# Editing a nanobody against the transcriptional activator HlyU

The target, HlyU from Glaciecola (possibly a single domain of it): MDLKKLENSSKEAESLLKTLANSNRLMILCYLIKGPMTVSGLSESLALSQSAVSQHLLRLKQSNIVLVESKGKHAWYRIDSAEVTALMAVIQLIYCRNEEDLL

The starting nanobody, numbered sequentially along its chain: QVQLVESGGGSVQAGGSLRLSCAASGSISDFLYMGWYRQAPGKQRELVAAIVNVGIIVYADFVKGRFTISRDNAKNTVYLQMNSLKPEDTAVYYCKALDLYPPPGRERPHYWGQGTQVTVSS

Predicted structure:
């Protein structure tokens, strides 16, 4: 067993989990799992200021969890990590068990 | 367009078993998850069991080890083995799937089957 590879993998997992350990970022990802959204759309859905949403999205983008795409005059954010998508699906299935929360 | 077709429902006495099947018209490896929901009359549709694409399985608390979800990727089919059935399990059971990769700029597609009735007599 290569102990240095195991230690490096655990530090990467720790970094990912620290990025996800915020209720507002988790809610942003819950919305993004359904489809792309703008800052203003997320701000309305979460009842958060656009500046707060933008700061959370920047954190997620810096961690390679979301991408931004231009579509018309607006920036649309979407999840760009299969691993985070699967993790969020598990979290939603555990904590949000009715179809409204999961859709 | 993915289609999901449930089968295996029916009537059974309490304590009995049924096996539900959900056949997908496309590759189930392309789904983020597949799972089973149920809806009893007058109630909201609720999760029963799901398999997430990485192999993680989630069960609702009421299952308590009585049901087992499994998949066969070669047959593009998900199964729900239901043992020790109770009258409270009477419901329409629906198969659900959610695409792993949404089309660019679009919402992640989801699919529901038509449902299959499970009736458990006391």
């Amino acid at each position: 067993m290569d102990l240095k590879k195991l230690e490096n993998s655990s530090k990467e997992a720790e970094s990912l989990l620290k990025t996800l350990a915020n209720s507002n970022r988790l809610m942003i990802l819950c919305y993004l799992i359904k489809g792309p959204m703008t800052v203003s759309g997320l701000s309305e859905s979460l009842a958060l200021s656009q500046s707060a949403v933008s700061q959370h999205l920047l954190r997620l983008k810096q961690s390679n969890i979301v991408l931004v795409e231009s579509k018309g005059k607006h920036a649309w954010y979407r999840i760009d990590s299969a691993e985070v998508t699967a993790l969020m699906a598990v979290i939603q299935l555990i904590y949000c068990r009715n179809e409204e929360d999961l859709l | 367009q993915v289609q999901l077709v449930e089968s295996g429902g029916g009537s059974v006495q309490a304590g009995g078993s049924l096996r539900l099947s959900c056949a997908a018209s496309g590759s189930i490896s392309d789904f983020l998850y597949m799972g089973w929901y149920r809806q009893a009359p007058g109630k909201q549709r609720e999760l029963v069991a799901a398999i997430v694409n990485v192999g993680i399985i989630v069960y609702a608390d009421f299952v308590k080890g009585r049901f087992t979800i499994s998949r066969d990727n070669a047959k593009n089919t998900v199964y729900l083995q239901m043992n020790s059935l109770k009258p409270e399990d009477t419901a329409v059971y629906y198969c659900k799937a959610l695409d792993l990769y949404p089309p660019p700029g679009r919402e992640r597609p989801h699919y529901w089957g038509q449902g299959t009735q499970v009736t458990v007599s006391s």

All structures here are predictions, and every verdict on binding comes from scoring those modelled interfaces rather than from measurement.

## Positions across the three CDRs

Problem 1. The starting nanobody, our first parent sequence, has no reliable placement on the target, so its residues have no assignable contacts. What does V52I do in the binder's CDR2?

Solution. It is inferior by the score and is dropped. Isoleucine adds a little hydrophobic bulk, but the placement remains uncertain and offers no explanation.

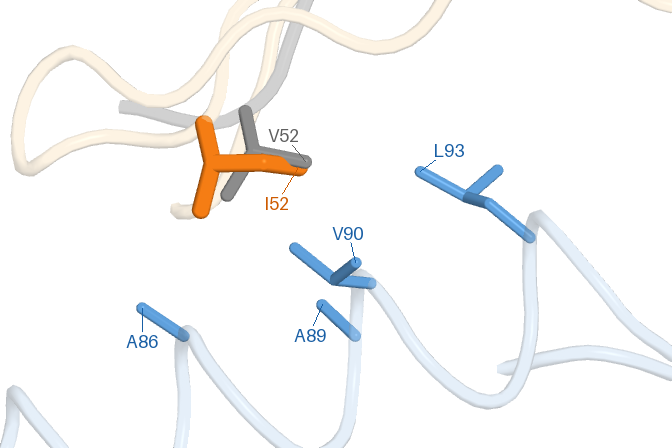
V52I near target A86, A89, V90 and L93, with the old side chain gray, the new one orange and target residues blue. Each close-up shows one of several predicted models, with close polar atoms joined by dashes; the description keeps to bonds found in a majority of the models.

Problem 2. Binder L32, in CDR1, has no known partner. How does L32F fare?

Solution. It comes out behind in the prediction. An aromatic ring in place of the branched chain yields no dependable binding mode.

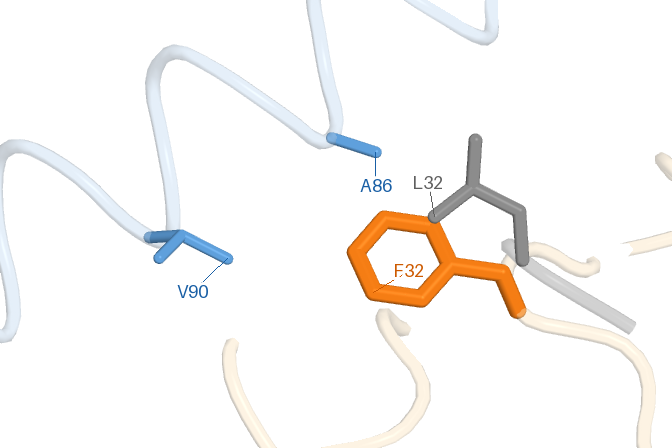
L32F near target A86 and V90, with the old binder laid onto the new pose.

Problem 3. I56F/R108K enlarges a hydrophobic CDR2 residue and changes the type of positive group in CDR3, both at positions without defined contacts. What follows?

Solution. The pair is expected to hurt. The complex remains unresolved, and neither edit can be singled out.

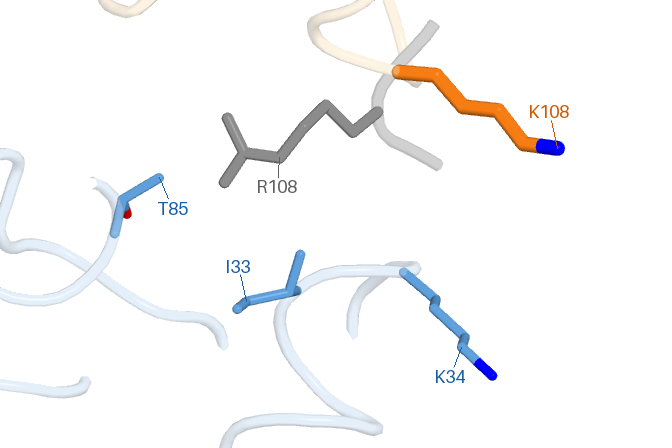
R108K near target I33, K34 and T85.

Problem 4. What if binder R108, with its partners unknown, is edited alone, as R108T?

Solution. This is predicted to be damaging. Threonine gives up both reach and charge, but the model is too uncertain to show whether either matters.

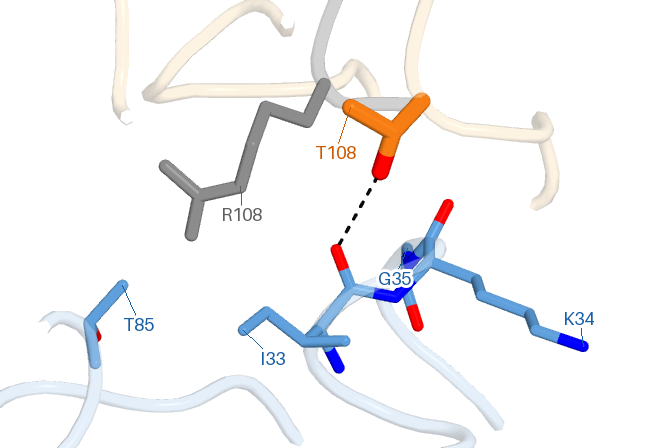
R108T near target I33, K34, G35 and T85.

Problem 5. L32I/A50P moves a side-chain branch in CDR1 and puts proline in CDR2, again with no established contacts. How does it compare?

Solution. The parent sequence stays ahead in the prediction, and the variant is not reliably docked. Proline could disturb the local backbone, though this trial cannot separate the edits.

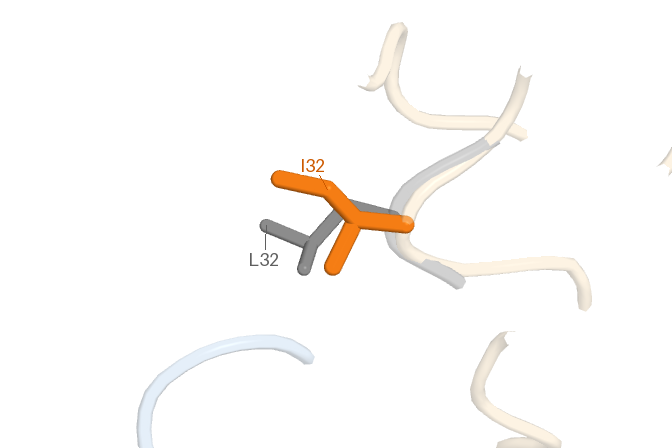
L32I, with the old binder laid onto the new pose and no target residue close enough to draw.

Problem 6. Binder Y33, in CDR1, has no assigned partner either. What is the effect of Y33S?

Solution. It is expected to reduce affinity. Serine keeps a hydroxyl but lacks the ring, so lost packing surface is a possible cause, which the uncertain placement cannot confirm.

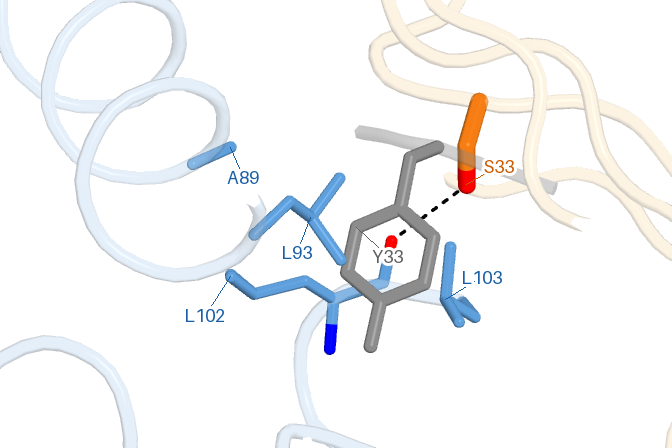
Y33S near target A89, L93, L102 and L103.

Problem 7. N53S shortens a polar CDR2 residue whose contacts are unknown. What happens?

Solution. The variant is inferior by the score. It finds no settled position, so contacts cannot account for the result.

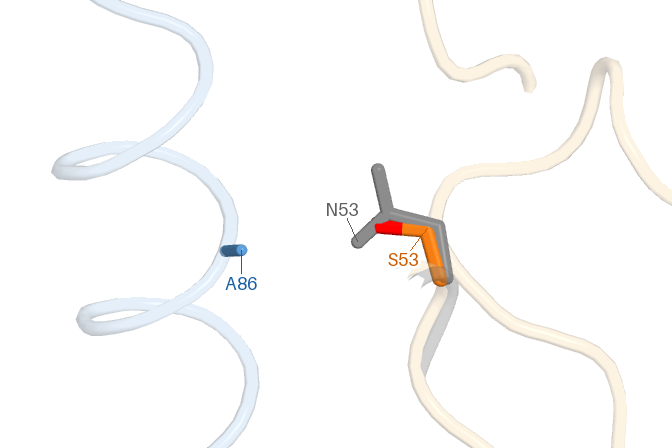
N53S near target A86.

## The CDR3 loop

Problem 8. Binder G105 has no side chain and no defined contacts. What does G105W do?

Solution. It is predicted to be advantageous and enters the parent sequence. The nanobody now has a credible placement, with W105 lying against target P36, V68, E69, K71, W76, Y77 and R78 and hydrogen bonding to target E69.

This patch is mostly strand, with aromatic residues and long side chains whose stems offer nonpolar surface. Tryptophan can cover such a surface while donating a hydrogen bond from its ring, which probably lets it anchor the loop.

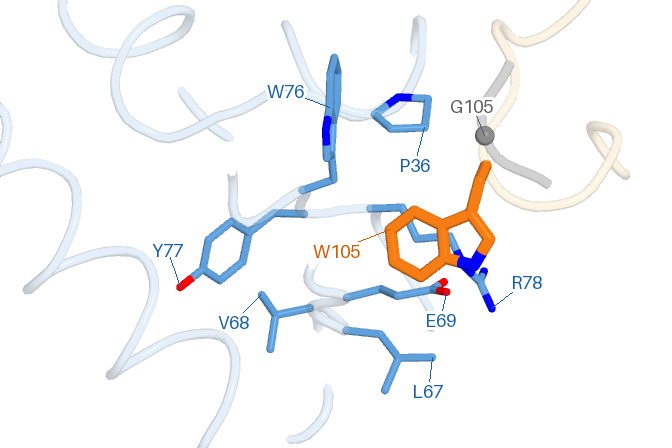
G105W among target P36, L67, V68, E69, W76, Y77 and R78.

Problem 9. Binder L98 only grazes target I33. How does the shorter side chain of L98V perform?

Solution. It comes out ahead in the prediction and is carried forward. V98 has no consistent target contact in this model, but binder H110 now rests against target L103. The benefit may be indirect, with the smaller residue letting the base of CDR3 settle differently.

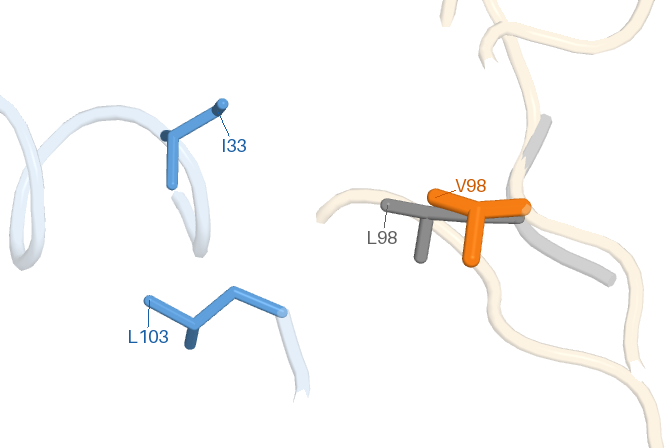
L98V near target I33 and L103.

Problem 10. Binder R106 brushes target G35 and P36, while binder E107 brushes these and target K34. What comes of R106E/E107P?

Solution. The pair is predicted to be tolerated, without a gain, and is not kept. Both new residues make the same faint contacts, suggesting that this stretch of the binder sits at the rim of the interface.

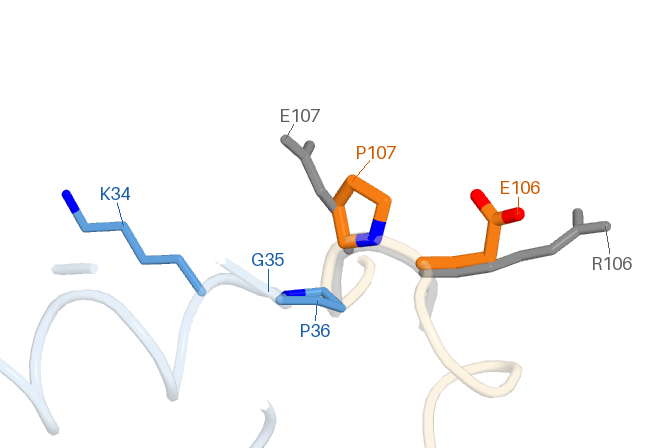
R106E/E107P beside target K34, G35 and P36.

Problem 11. What does R106E do alone, reversing the charge that skims target G35 and P36?

Solution. The prediction puts it level with the parent sequence, which is retained. E106 skims the same two residues. Neither is charged, which may explain why either sign is acceptable.

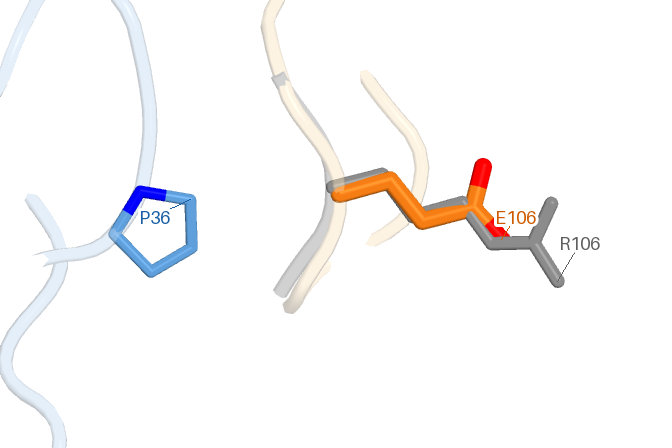
R106E beside target P36.

Problem 12. Binder K96 lies against target L102, and binder Y101 lightly touches target A82. What is expected of K96D/Y101L?

Solution. It is expected to reduce affinity sharply, and the reliable placement is lost. Aspartate lacks lysine's long stem and brings negative charge near the target's acidic chain end, so it could be the cause. Loss of the tyrosine ring might also alter the loop, and the two effects cannot be separated.

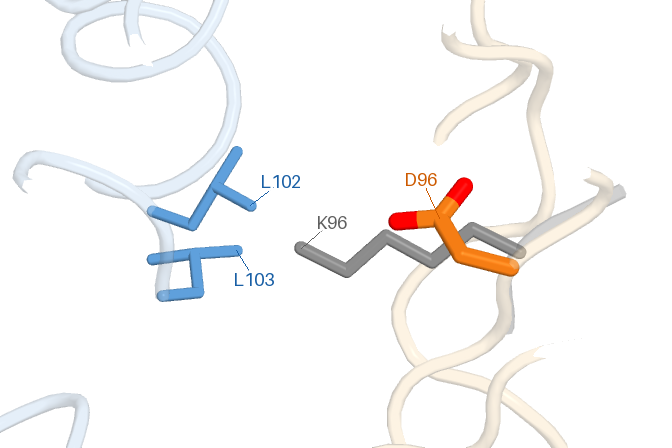
K96D near target L102 and L103.

## CDR2 and the target's last helix

Problem 13. Binder I56 sits against target V90. What difference does I56W make?

Solution. Little, by the score, and it is not adopted. W56 reaches target I94 as well as V90, and binder W105 picks up target L67. This hydrophobic helix face seems to have room for a large ring, but the extra contact brings no predicted benefit.

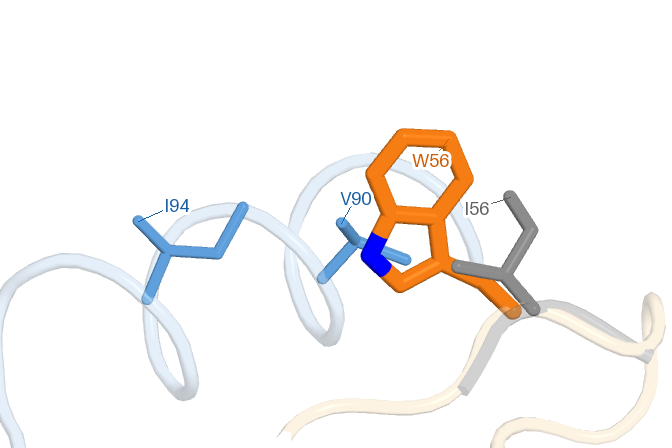
I56W against target V90 and I94.

## CDR3 beside the target's loop and tail

Problem 14. Binder R106 is in marginal contact with target G35 and P36, and binder H110 rests on target L103. How does R106E/H110V fare?

Solution. It is superior by the score, and both edits join the parent sequence. E106 stays marginal and V110 only grazes target L103. However, binder R108 now packs against that leucine, and binder K96 hydrogen bonds to its backbone. Hydrogen bonds from the backbones of binder L47 and Y59 to target R97 are lost.

Since R106E alone made no difference in the same parent sequence, H110V is the likelier contributor, although it is not tested alone. The smaller valine may let the target's tail settle against binder K96 and R108.

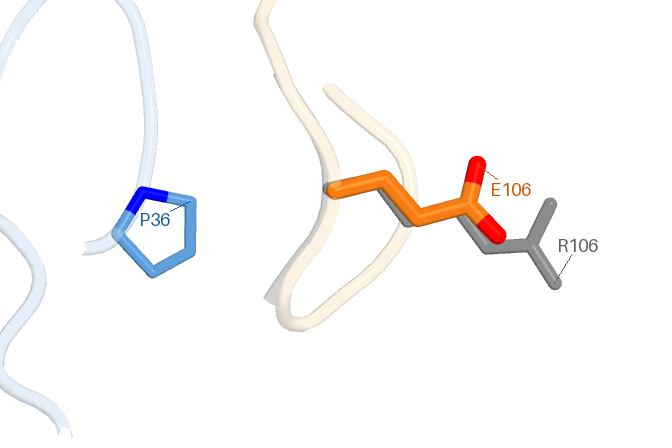
R106E beside target P36.

Problem 15. Binder E107 makes glancing contact with target K34, G35 and P36. With E106 now next to it, what does E107P do?

Solution. It is expected neither to help nor to hurt, and is set aside. Proline keeps the same light contacts. The loop apparently accepts its rigidity, and the glutamate seems to gain little from the nearby target lysine.

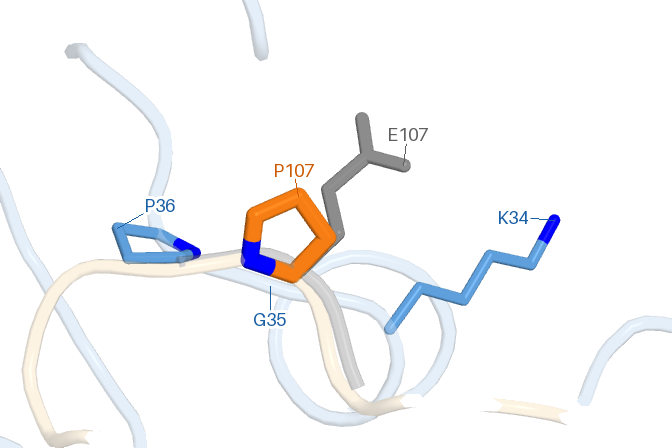
E107P beside target K34, G35 and P36.

Problem 16. Binder D30, in CDR1, has no lasting target contact, while binder E107 still skirts target K34, G35 and P36. What about D30S/E107P?

Solution. The result is a tie in the prediction, so the parent sequence stands. S30 stays clear of the target, P107 remains peripheral, and binder W105 adds target L67. Neither acidic side chain appears to be needed.

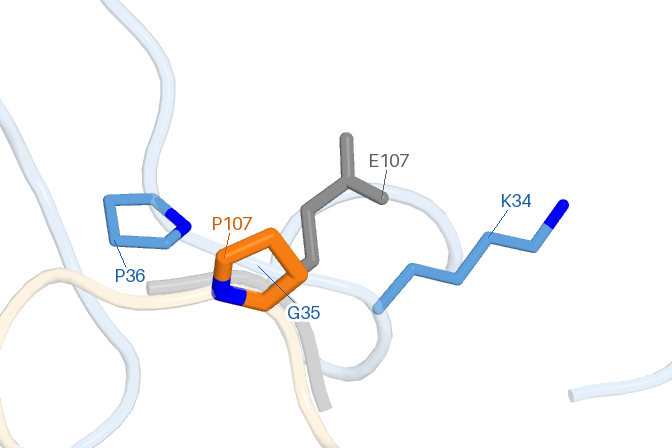
E107P next to target K34, G35 and P36.

Problem 17. Binder R108 hydrogen bonds to the backbone of target I33, shares a backbone-to-backbone hydrogen bond with target K34, and lies against target K34 and L103. What does R108W do?

Solution. It is predicted to be severely damaging, and the model no longer places the nanobody reliably. Arginine's long, flexible chain and hydrogen-bonding tip probably suit this helix end, where backbone carbonyls tend to be exposed. A rigid ring cannot easily copy that arrangement. The variants carrying lysine or threonine here also fell behind, though before any placement was established.

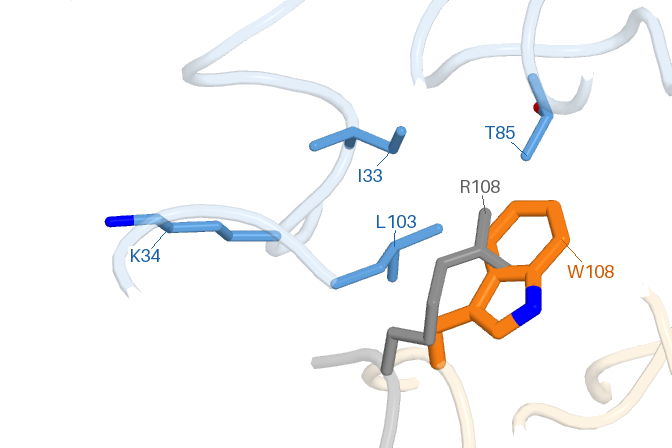
R108W near target I33, K34, T85 and L103.

## Small side chains in CDR2 and CDR3

Problem 18. Binder V54 is seated against target A86. V54T replaces one methyl with a hydroxyl; what is the outcome?

Solution. It is predicted to be tolerated, with no advantage, and is not kept. T54 touches target A86 more lightly, while binder L47 regains its backbone hydrogen bond with target R97. The similar shape may be enough beside a small alanine.

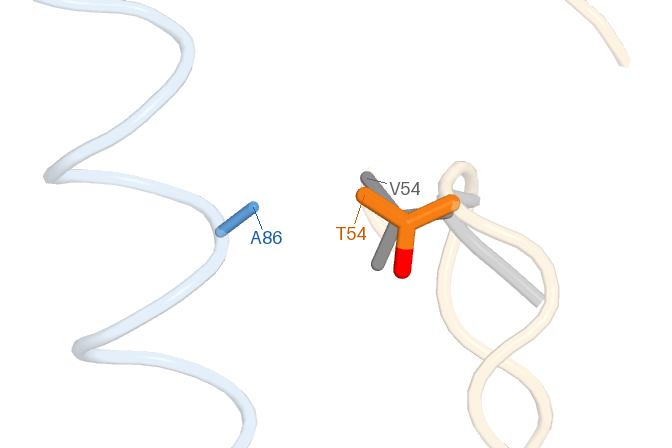
V54T beside target A86.

Problem 19. Binder E106 just reaches target G35 and P36. How does the uncharged E106T compare?

Solution. The two are about equal by the score, so E106 stays. T106 is equally peripheral, and binder W105 again adds target L67. Positive, negative and neutral residues all seem acceptable here.

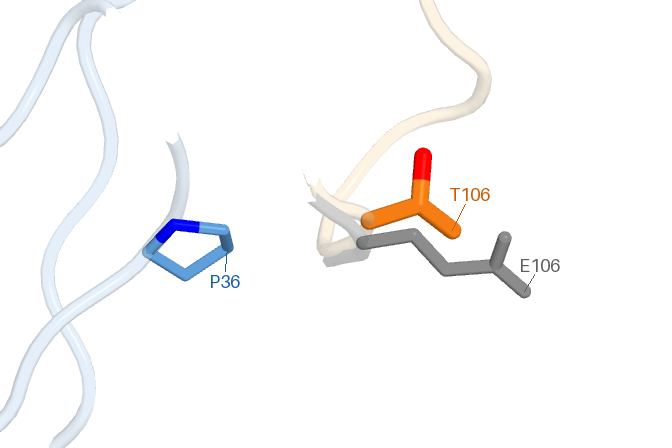
E106T beside target P36.

## What this target wants from a binder

The best design overall carries L98V/G105W/R106E/H110V: QVQLVESGGGSVQAGGSLRLSCAASGSISDFLYMGWYRQAPGKQRELVAAIVNVGIIVYADFVKGRFTISRDNAKNTVYLQMNSLKPEDTAVYYCKAVDLYPPPWEERPVYWGQGTQVTVSS

It comes out far ahead of the start in the prediction, and its modelled interface is moderately confident.

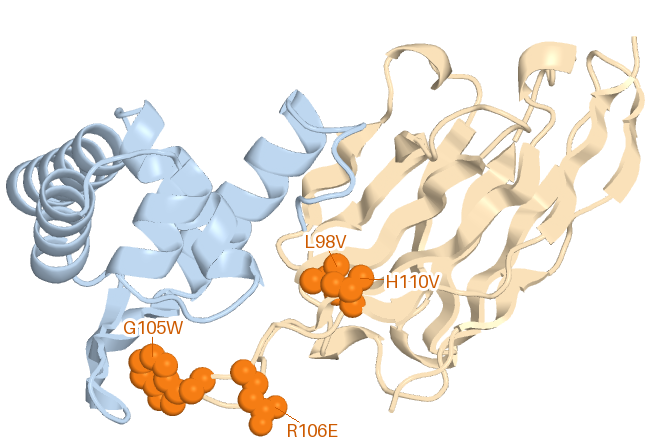
The final complex, with the target pale blue, the binder pale orange and the side chains that differ from the start as orange spheres.

The predictions favor tryptophan at binder position 105, covering target P36 and the strand patch around W76 and Y77 while hydrogen bonding to target E69. They also favor arginine at binder position 108, which holds the helix end at target I33 and K34.

Along the target's last helix, the model uses mostly hydrophobic side chains. Binder L32 meets target T85, A86 and A89; binder V54 meets target A86; binder V52 and I56 meet target V90; and binder Y33, L47, A50 and V58 gather around target L93. Just beyond, binder D61 forms a salt bridge with target R97, a pairing that no trial tests.

At the tail, binder Y33 and K96 hydrogen bond to the backbone of target L103. Compact valines appear to suit binder positions 98 and 110, with V98 resting against that leucine in the final model.

The predictions argue most strongly against R108W and the combination K96D/Y101L, and less informatively against the early edits at binder positions 32, 33, 50, 52, 53 and 56, made without a reliable placement. Binder positions 30, 106 and 107 accept the alternatives tried, and once the nanobody is docked, extra bulk at its position 56 brings no expected gain.